Tuning a minibinder against a viral AAA-ATPase

The target is an AAA-ATPase from Toshachvirinae, possibly a single domain of it: MNNILDLAVPATETVTSVNILIHGDSGAGKTTFAGSGRDNGKNDLILAIEKGTVSAARSGSQANVLQINTWEELNQAIDAIVDDPDRFEWVVVDSITKLQDLIWDHILSEAVGRNPSRSRYKRELQEYGEAQARLSEVVERLNNSDANILWTALSDLEVDEQGNEFKMPSIHGRGGKQAAWVCAQMDTVIYLSVIEHNGRLHRRFQFNKTPEAYAKDRLQTFQKAQGDLTLAKLTDKIVGVGEEDNTNNETKEN

The starting binder is a helical miniprotein of 65 residues: MSLEEYAKMLEEATSSKQVKKIIAMLKEDFGKEVADKAFEAYMEAMEDGLLERLERVVEEIERRQ

Predicted starting complex, target first:
């Protein structure tokens, strides 16, 4: 066709892959959730972005784990995922918080390579723009692919305009604007917290913003907080929401 | 306080601390067994059915007495 507007489709035909971020404090169970996909995680890939360690994505999970140690390895993995987005049911990035560290390691290593007198421990002002751009590129490449992407993050305390503390994903840059931008690229942002009951720890999954924490759910998967959720159960709910529109192939948009 | 009111409070809870407080209130009004089962129902609840689950729990416990 000779007119770009002829490519437009009804909104009801745009059911695509999904992009989800889950954030919570250390020990809240983000890795356990990430490894809890359908068929015990067998169809999922976890990109473990922790140097020198096997990802904590496995708690008896059969998810496929790829350890990412360098910026170059990350880009090779992204290239492969973008080129074959149906290979895995979920691609997990564990974690976007550690991804920022990996980007800084790269930037500082290149700076030292250009000037051996450069401190590898001192970040320079112009490098913050590069770090933000590299993070945005990674998020855009994966989220615009046809793969389902699950991002994990730690939580940080932020302060709203009234001085109230609340939890946001721990993503640094521009006084909180980088975290806000990343959240805007997601269909759903989940806050994960822990409840102790009778000496046992339980997990609470929050899909809507509250005074405690940022969350959102454009997919309208759950109207209420969920207890002890698995990625398998979340996947089943997402598939169920799309069943009325099941004549379309899933494709990722934006 | 009624089961309906407790179900609504649990559904509207905004934090883990609020959930714990509501379950403690349930324990005071209906006893430990009801409170423990209510917590289980809350943790298992999907979008619907929390009140119905709580009603079944109380009915079962009352039948045993």
């Amino acid at each position: 066709m000779n007119n770009i507007l002829d490519l437009a489709v009804p909104a009801t035909e745009t059911v695509t892959s999904v992009n989800i971020l889950i954030h919570g404090d250390s020990g809240a169970g983000k890795t356990t959730f990430a490894g809890s996909g359908r068929d015990n995680g067998k169809n999922d890939l976890i990109l473990a972005i922790e140097k020198g360690t096997v990802s904590a994505a496995r708690s008896g999970s059969q998810a496929n784990v790829l350890q990412i140690n360098t910026w170059e390895e990350l880009n090779q993995a992204i290239d492969a995922i973008v080129d074959d987005p149906d290979r895995f049911e979920w691609v997990v990035v564990d974690s976007i918080t550690k991804l920022q560290d990996l980007i800084w390691d790269h930037i500082l290593s290149e700076a030292v390579g250009r000037n051996p007198s450069r401190s590898r421990y001192k970040r320079e002002l112009q490098e913050y723009g590069e770090a933000q751009a590299r993070l945005s590129e990674v998020v855009e490449r994966l989220n615009n692919s046809d793969a389902n992407i699950l991002w994990t993050a730690l939580s940080d305390l932020e302060v709203d305009e009234q001085g109230n503390e609340f939890k946001m994903p721990s993503i640094h840059g521009r006084g909180g604007k980088q975290a806000a931008w990343v959240c805007a690229q997601m269909d759903t942002v989940i806050y994960l917290s822990v409840i102790e009951h009778n000496g046992r720890l339980h997990r609470r999954f929050q899909f809507n913003k509250t005074p405690e924490a940022y969350a959102k759910d454009r997919l309208q998967t759950f109207q209420k907080a969920q207890g002890d959720l698995t990625l398998a159960k979340l996947t089943d709910k997402i598939v169920g929401v799309g069943e009325e529109d099941n004549t379309n192939n899933e494709t990722k948009e934006n | 306080m009624s089961l309906e009111e407790y179900a609504k409070m649990l559904e509207e809870a905004t934090s883990s601390k609020q959930v714990k407080k509501i379950i403690a209130m349930l324990k005071e009004d209906f006893g430990k067994e009801v409170a423990d089962k209510a917590f289980e129902a809350y943790m298992e609840a999907m979008e619907d059915g929390l009140l119905e689950r709580l009603e079944r729990v109380v009915e079962e416990i009352e039948r045993r007495q």

The site is a set of target strands and loops running roughly from Ser193 to Gly227; below, every residue numbered above 65 belongs to the target. The binder's first loop lies against Arg204, Thr210 and Glu212, and its second helix rests on Ile195. Its third helix runs from His197 and Asn198, past His202, to Phe222 and Lys224. All structures and binding outcomes here are computed, and none comes from an assay. Each design is made from, and compared with, the current lead, which at first is the starting binder.

Carrying D36E, the binder is predicted to attach less firmly. Asp36, on the third helix, hydrogen bonds to the target's His197 and Asn198. Glutamate keeps the charge but is one carbon longer, which may misplace the carboxylate, although the variant's pose is too uncertain to confirm this.

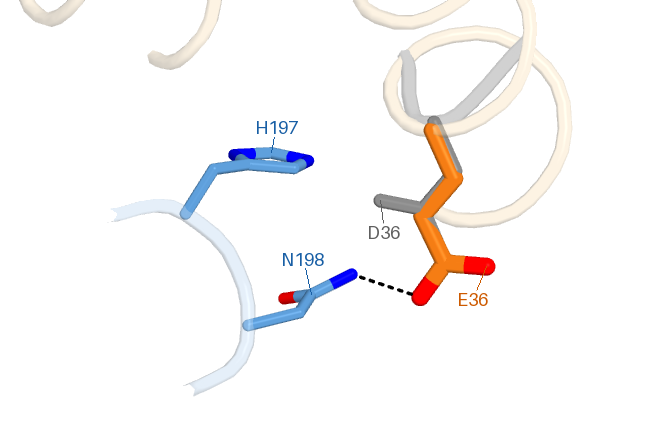
D36E beside target His197 and Asn198, with the old side chain in gray, the new one in orange and target residues in blue. These views use one predicted model apiece and draw its polar contacts as dashes; the text follows the consensus of the predictions, so the two can differ.

For the D36Y variant, binding probably deteriorates sharply. A bulky, neutral ring replaces the small carboxylate that served His197 and Asn198, and no reliable pose emerges. Together with D36E, this suggests that the position needs a short hydrogen bond acceptor.

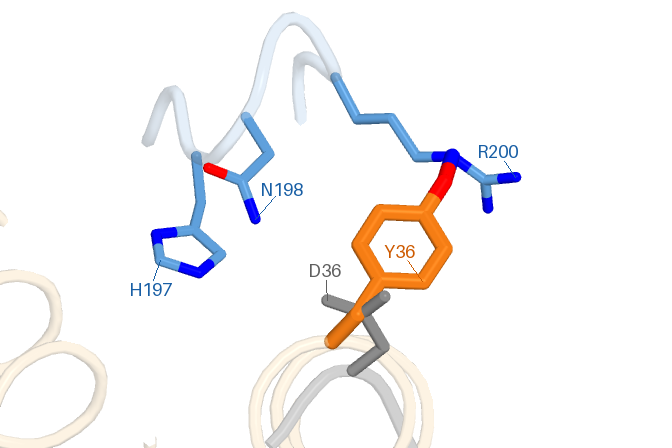
D36Y with target His197, Asn198 and Arg200.

Checked in silico, K20E looks like an upgrade. Lys20, on the second helix, packs against Ile195. Glu20 keeps that contact and adds a hydrogen bond to the backbone of Glu196, plausibly because a carboxylate can accept from a backbone NH where lysine cannot. Elsewhere, binder Met46 gains contact with Gln226, while Glu47 loses a salt bridge to Lys237. K20E becomes the current lead.

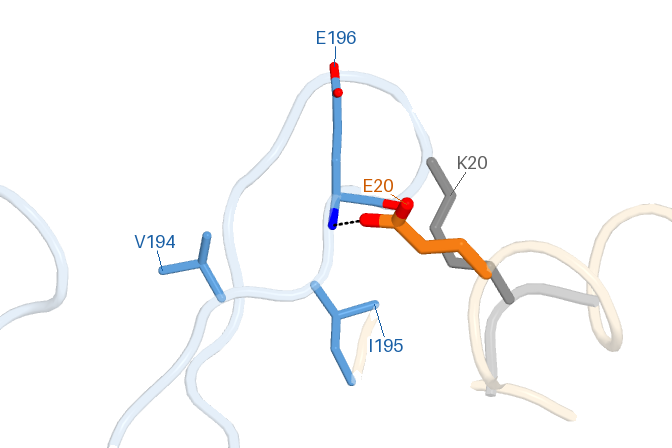
K20E with target Val194, Ile195 and Glu196.

The predicted effect of D36L with F39W on affinity is strongly detrimental. Leucine cannot make the side-chain hydrogen bonds of Asp36, and tryptophan may be too large for the place Phe39 occupies among Ile195, His197 and His202. The model finds no dependable pose, and either mutation could be responsible.

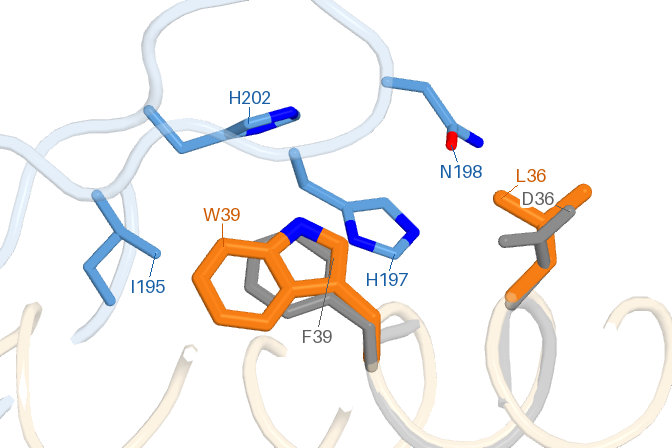
D36L and F39W laid onto the earlier design's pose, with target Ile195, His197, Asn198 and His202.

Against the current lead, A13D with Y42K is predicted to leave binding about the same. In the binder's loop, Ala13 makes a backbone hydrogen bond to Arg204, whereas Asp13 packs against Thr210 and Pro211. Tyr42, on the third helix, also hydrogen bonds to Arg204, which the like-charged Lys42 only grazes. Binder Ser16 gains a backbone hydrogen bond to Glu212, and Glu11 loses its salt bridge to Lys224. Gains and losses may cancel, and neither mutation is kept.

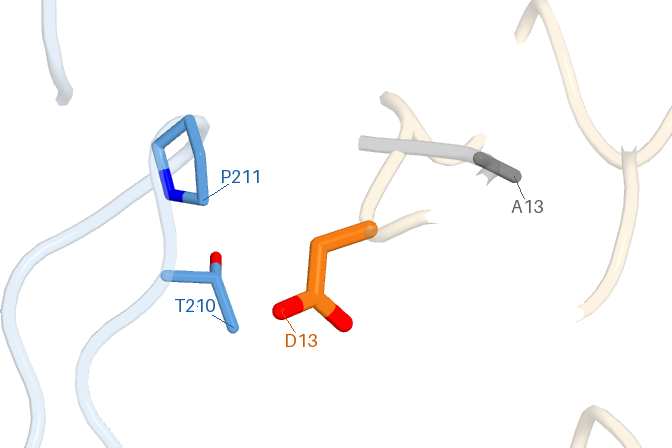
A13D near target Thr210 and Pro211, with the old binder laid onto the new pose.

Carrying E47D and E52S, the binder should attach with about equal firmness, by prediction. Glu47 packs against Phe222, while the shorter Asp47 forms a salt bridge with Lys237. The bridge from binder Glu11 to Lys224 disappears, perhaps offsetting the new one. Position 52, on the fourth helix, has no lasting target contact with either side chain. The lead is unchanged.

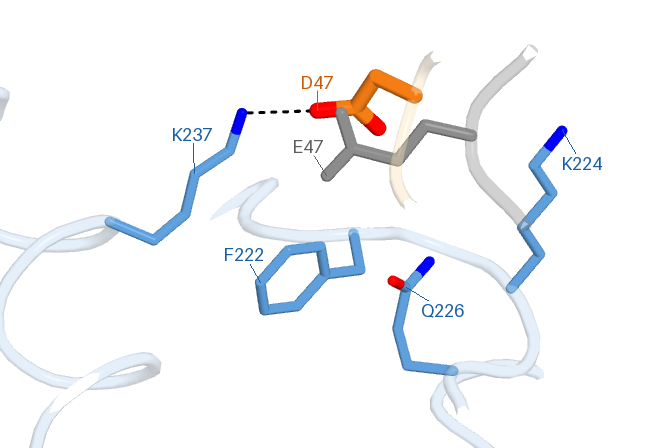
E47D with target Phe222, Lys224, Gln226 and Lys237.

For the F39P and Y42F variant, predicted binding deteriorates greatly, and the pose becomes uncertain. Proline removes the ring that lies against Ile195 and the histidines, and it tends to disrupt helices. Phe42 lacks the hydroxyl with which tyrosine can bond to Arg204. Proline is the likelier culprit on chemical grounds, but the pair does not separate the two.

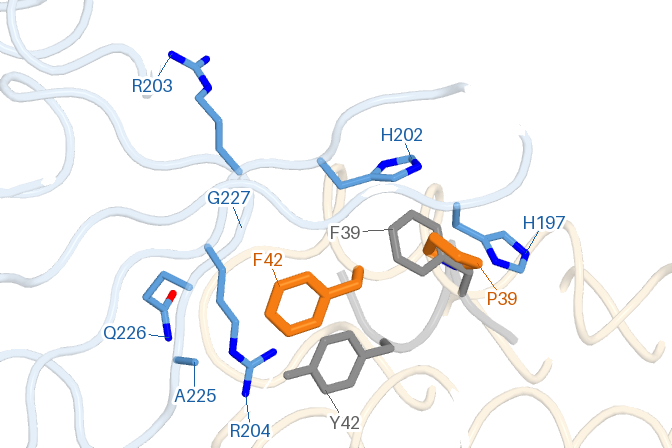
F39P and Y42F with target residues including His197, His202 and Arg204.

In silico, S15L with F39Y looks like a major downgrade. Ser15, in the binder's loop, only brushes Arg204 and Glu212, and leucine puts a greasy group beside these charges. Tyrosine adds a hydroxyl to the Phe39 ring, where there may be no room for it. With no trustworthy pose, both explanations remain conjecture.

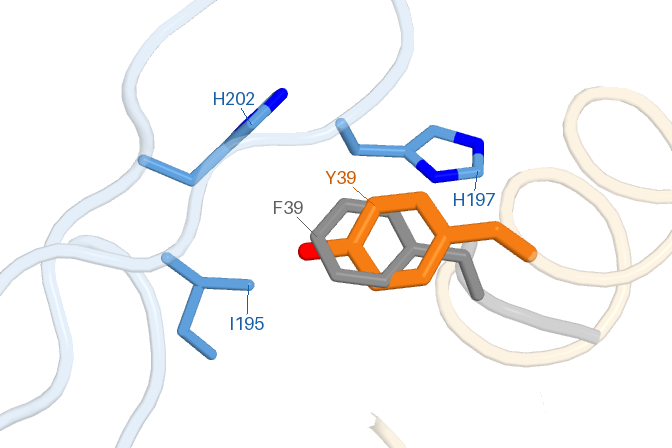
F39Y laid onto the earlier design's pose, with target Ile195, His197 and His202.

The expected effect of Y42H with D48S on affinity is detrimental. His42 still hydrogen bonds to Arg204, and Ser48 gives up only a faint contact with Lys224. Elsewhere, binder Met43 gains contacts with Ile195 and Gly227, but the Ala13 bond to Arg204, the Glu11 salt bridge and the packing of Met46 on Gln226 all go. Keeping the mutated residue's own hydrogen bond does not guarantee that its surroundings stay in place.

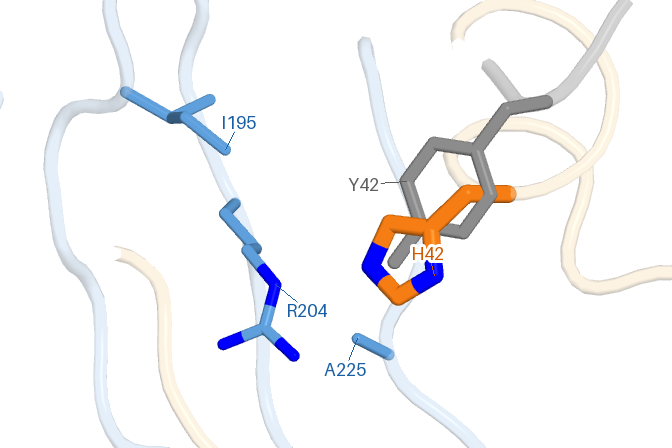
Y42H with target Ile195, Arg204 and Ala225.

Relative to the current lead, A13V with F39Y is predicted to make a far poorer binder, without a well-defined pose. Valine's branched side chain could distort the loop where the Ala13 backbone meets Arg204. F39Y has now accompanied a large decline with two different partners, which casts suspicion on the added hydroxyl, although it has not been tested alone.

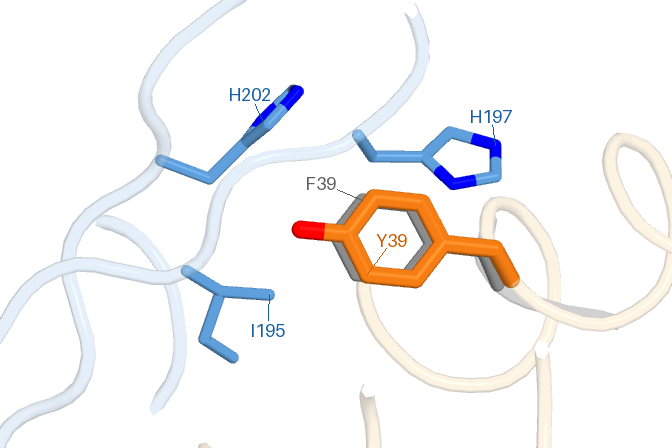
F39Y, from the design that includes A13V, laid onto the earlier design's pose with target Ile195, His197 and His202.

With M46L, the binder is expected to attach less firmly. Met46, near the end of the third helix, packs against Ala225 and Gln226. Leu46 keeps only Gln226, although binder Met43 picks up His202. In this setting, the shorter, branched side chain seems to cover the target strand less well.

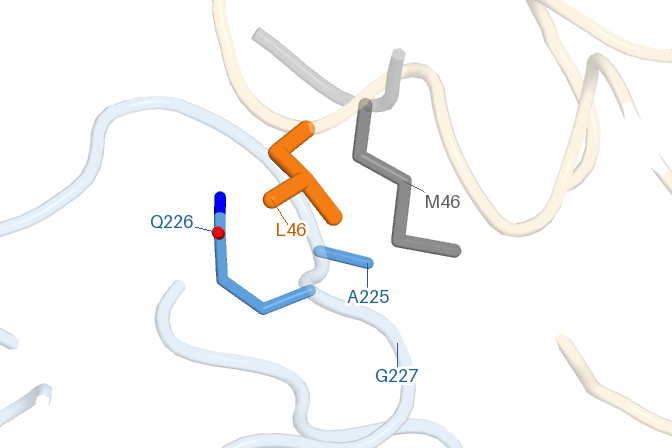
M46L with target Ala225, Gln226 and Gly227.

For the E20D variant, binding probably weakens. Glu20 packs against Ile195 and bonds to the Glu196 backbone, but Asp20 hardly reaches either. Since the charge is the same, length appears to be what matters. The lead still carries K20E alone.

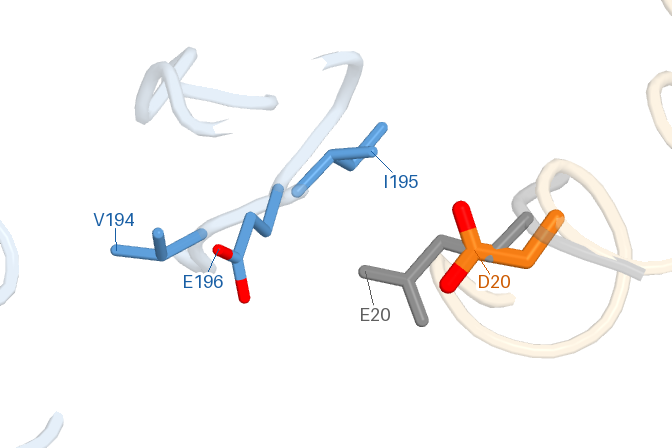
E20D with target Val194, Ile195 and Glu196.

Modelled together, M46L and E47R look like an upgrade. Where Glu47 packed against Phe222, Arg47 lies along Gly227 and Asp228, forms a salt bridge with Asp228, and makes hydrogen bonds involving backbone with Gln226 and Lys233. Leu46 retains methionine's contacts with Ala225 and Gln226, and adds packing and a backbone-to-backbone hydrogen bond with Gly227. Binder Met43 shifts from Gly227 to His202, and Glu11 loses Lys224. Because M46L alone is unfavorable, the gain depends on arginine, which may hold the helix end where leucine fits. Both mutations join K20E in the current lead.

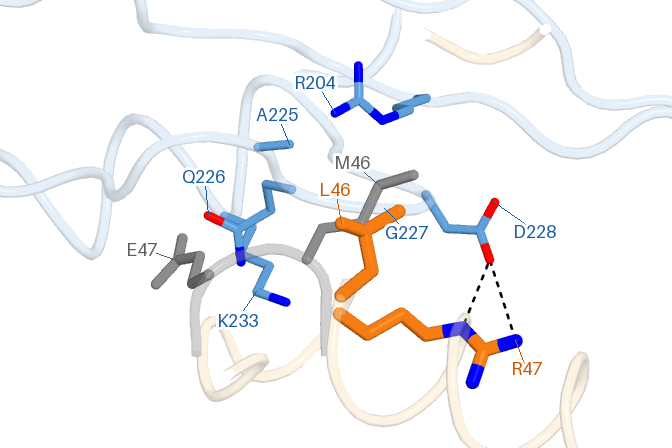
M46L and E47R with target Ala225 through Asp228, Arg204 and Lys233, the old binder laid onto the new pose.

The computed effect of D36P with L46I on affinity is severely detrimental. Proline removes the carboxylate facing His197 and Asn198 and may bend the third helix. Isoleucine branches close to the backbone and could disturb the bond to Gly227. No credible pose is available to apportion the loss.

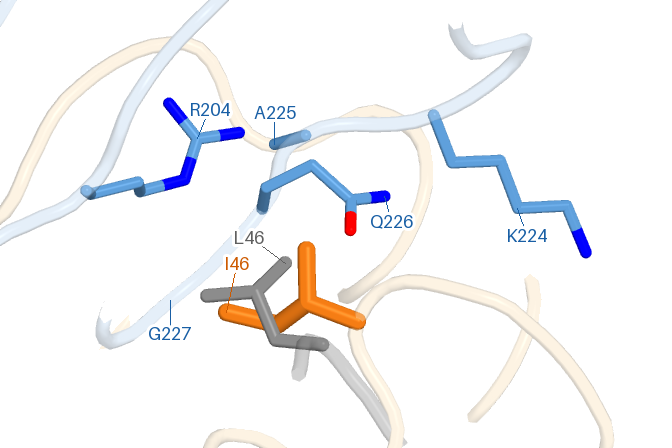
L46I with target Arg204 and Lys224 through Gly227.

Against the current lead, S16V with Q18M is predicted to give a much weaker binder. On the second helix, Ser16 hydrogen bonds to Ser193 and packs against Ile195, and Gln18 hydrogen bonds to Glu212. Val16 packs more widely, against Ser193, Val194, Ile195 and Arg204, but has no hydroxyl to offer, and Met18 scarcely meets Glu212. Binder Glu20 also loses its hold on Ile195 and Glu196. Extra nonpolar contact seems a poor substitute for these hydrogen bonds.

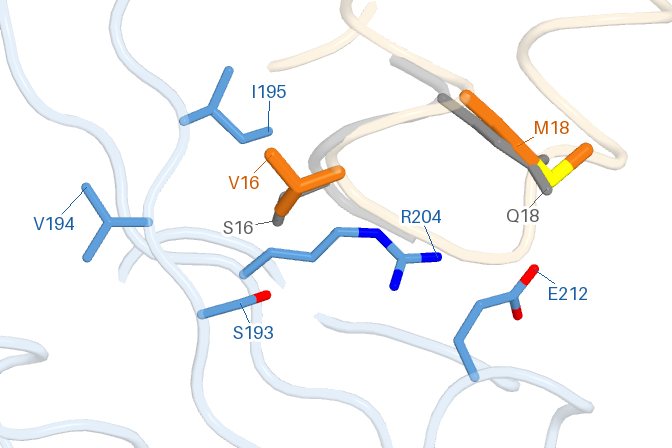
S16V and Q18M with target Ser193, Val194, Ile195, Arg204 and Glu212.

Carrying E4Q and E11I, the binder is predicted to attach more firmly. Both positions lie on the first helix, and neither holds a steady contact with the target before or after, so the contacts do not explain the gain. Both mutations are kept.

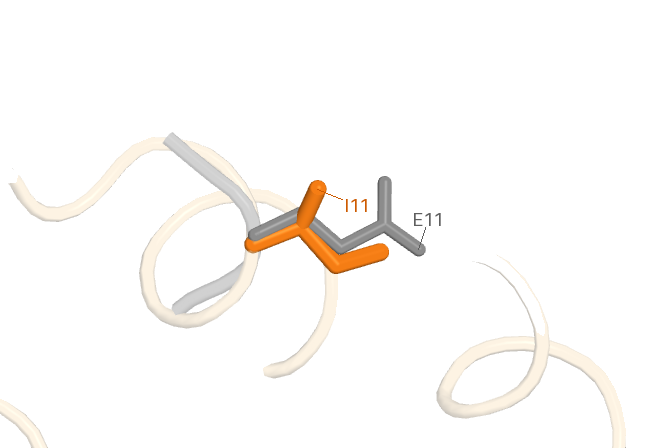
E11I, with no target residue close enough to be drawn.

This last design is the best overall, with a confidently modelled interface and far better predicted binding than the start. It carries E4Q, E11I, K20E, M46L and E47R: MSLQEYAKMLIEATSSKQVEKIIAMLKEDFGKEVADKAFEAYMEALRDGLLERLERVVEEIERRQ

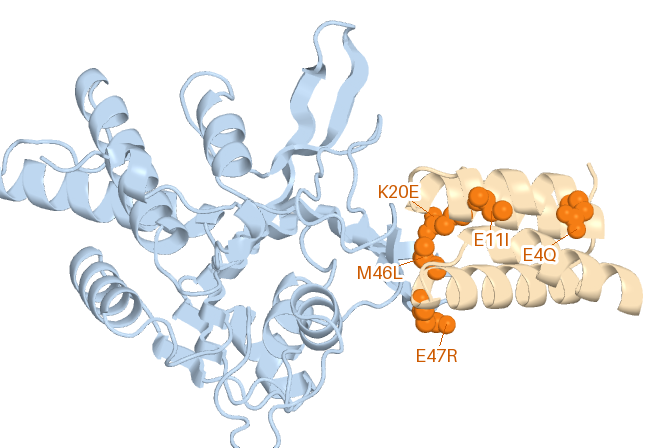
The final complex, with the target in pale blue, the binder in pale orange and side chains that differ from the start as orange spheres.

The predictions favor a binder that packs around the target's Ile195 and surrounds that patch with polar groups of the proper length. Binder Ser16, Val19, Glu20 and Phe39 share Ile195, with Phe39 also lying against His197 and His202. Position 36 favors the short carboxylate of aspartate for His197 and Asn198, whereas position 20 favors the longer glutamate to reach the Glu196 backbone. At the end of the third helix, the preferred residue is arginine at 47, paired with Asp228, and leucine at 46 is favored only in its company.

The modelled interface also retains a small hydroxyl at 16 for Ser193, an amide at 18 for Glu212, and Tyr42 and the backbone of residues 13 and 14 for Arg204, though one design changes 13 and 42 together with little net effect. The predictions argue against lengthening Asp36, shortening Glu20, placing proline in the third helix, or making 16 and 18 both nonpolar. Replacing Phe39 is best avoided too, even with another aromatic residue, although that evidence comes entirely from paired mutations.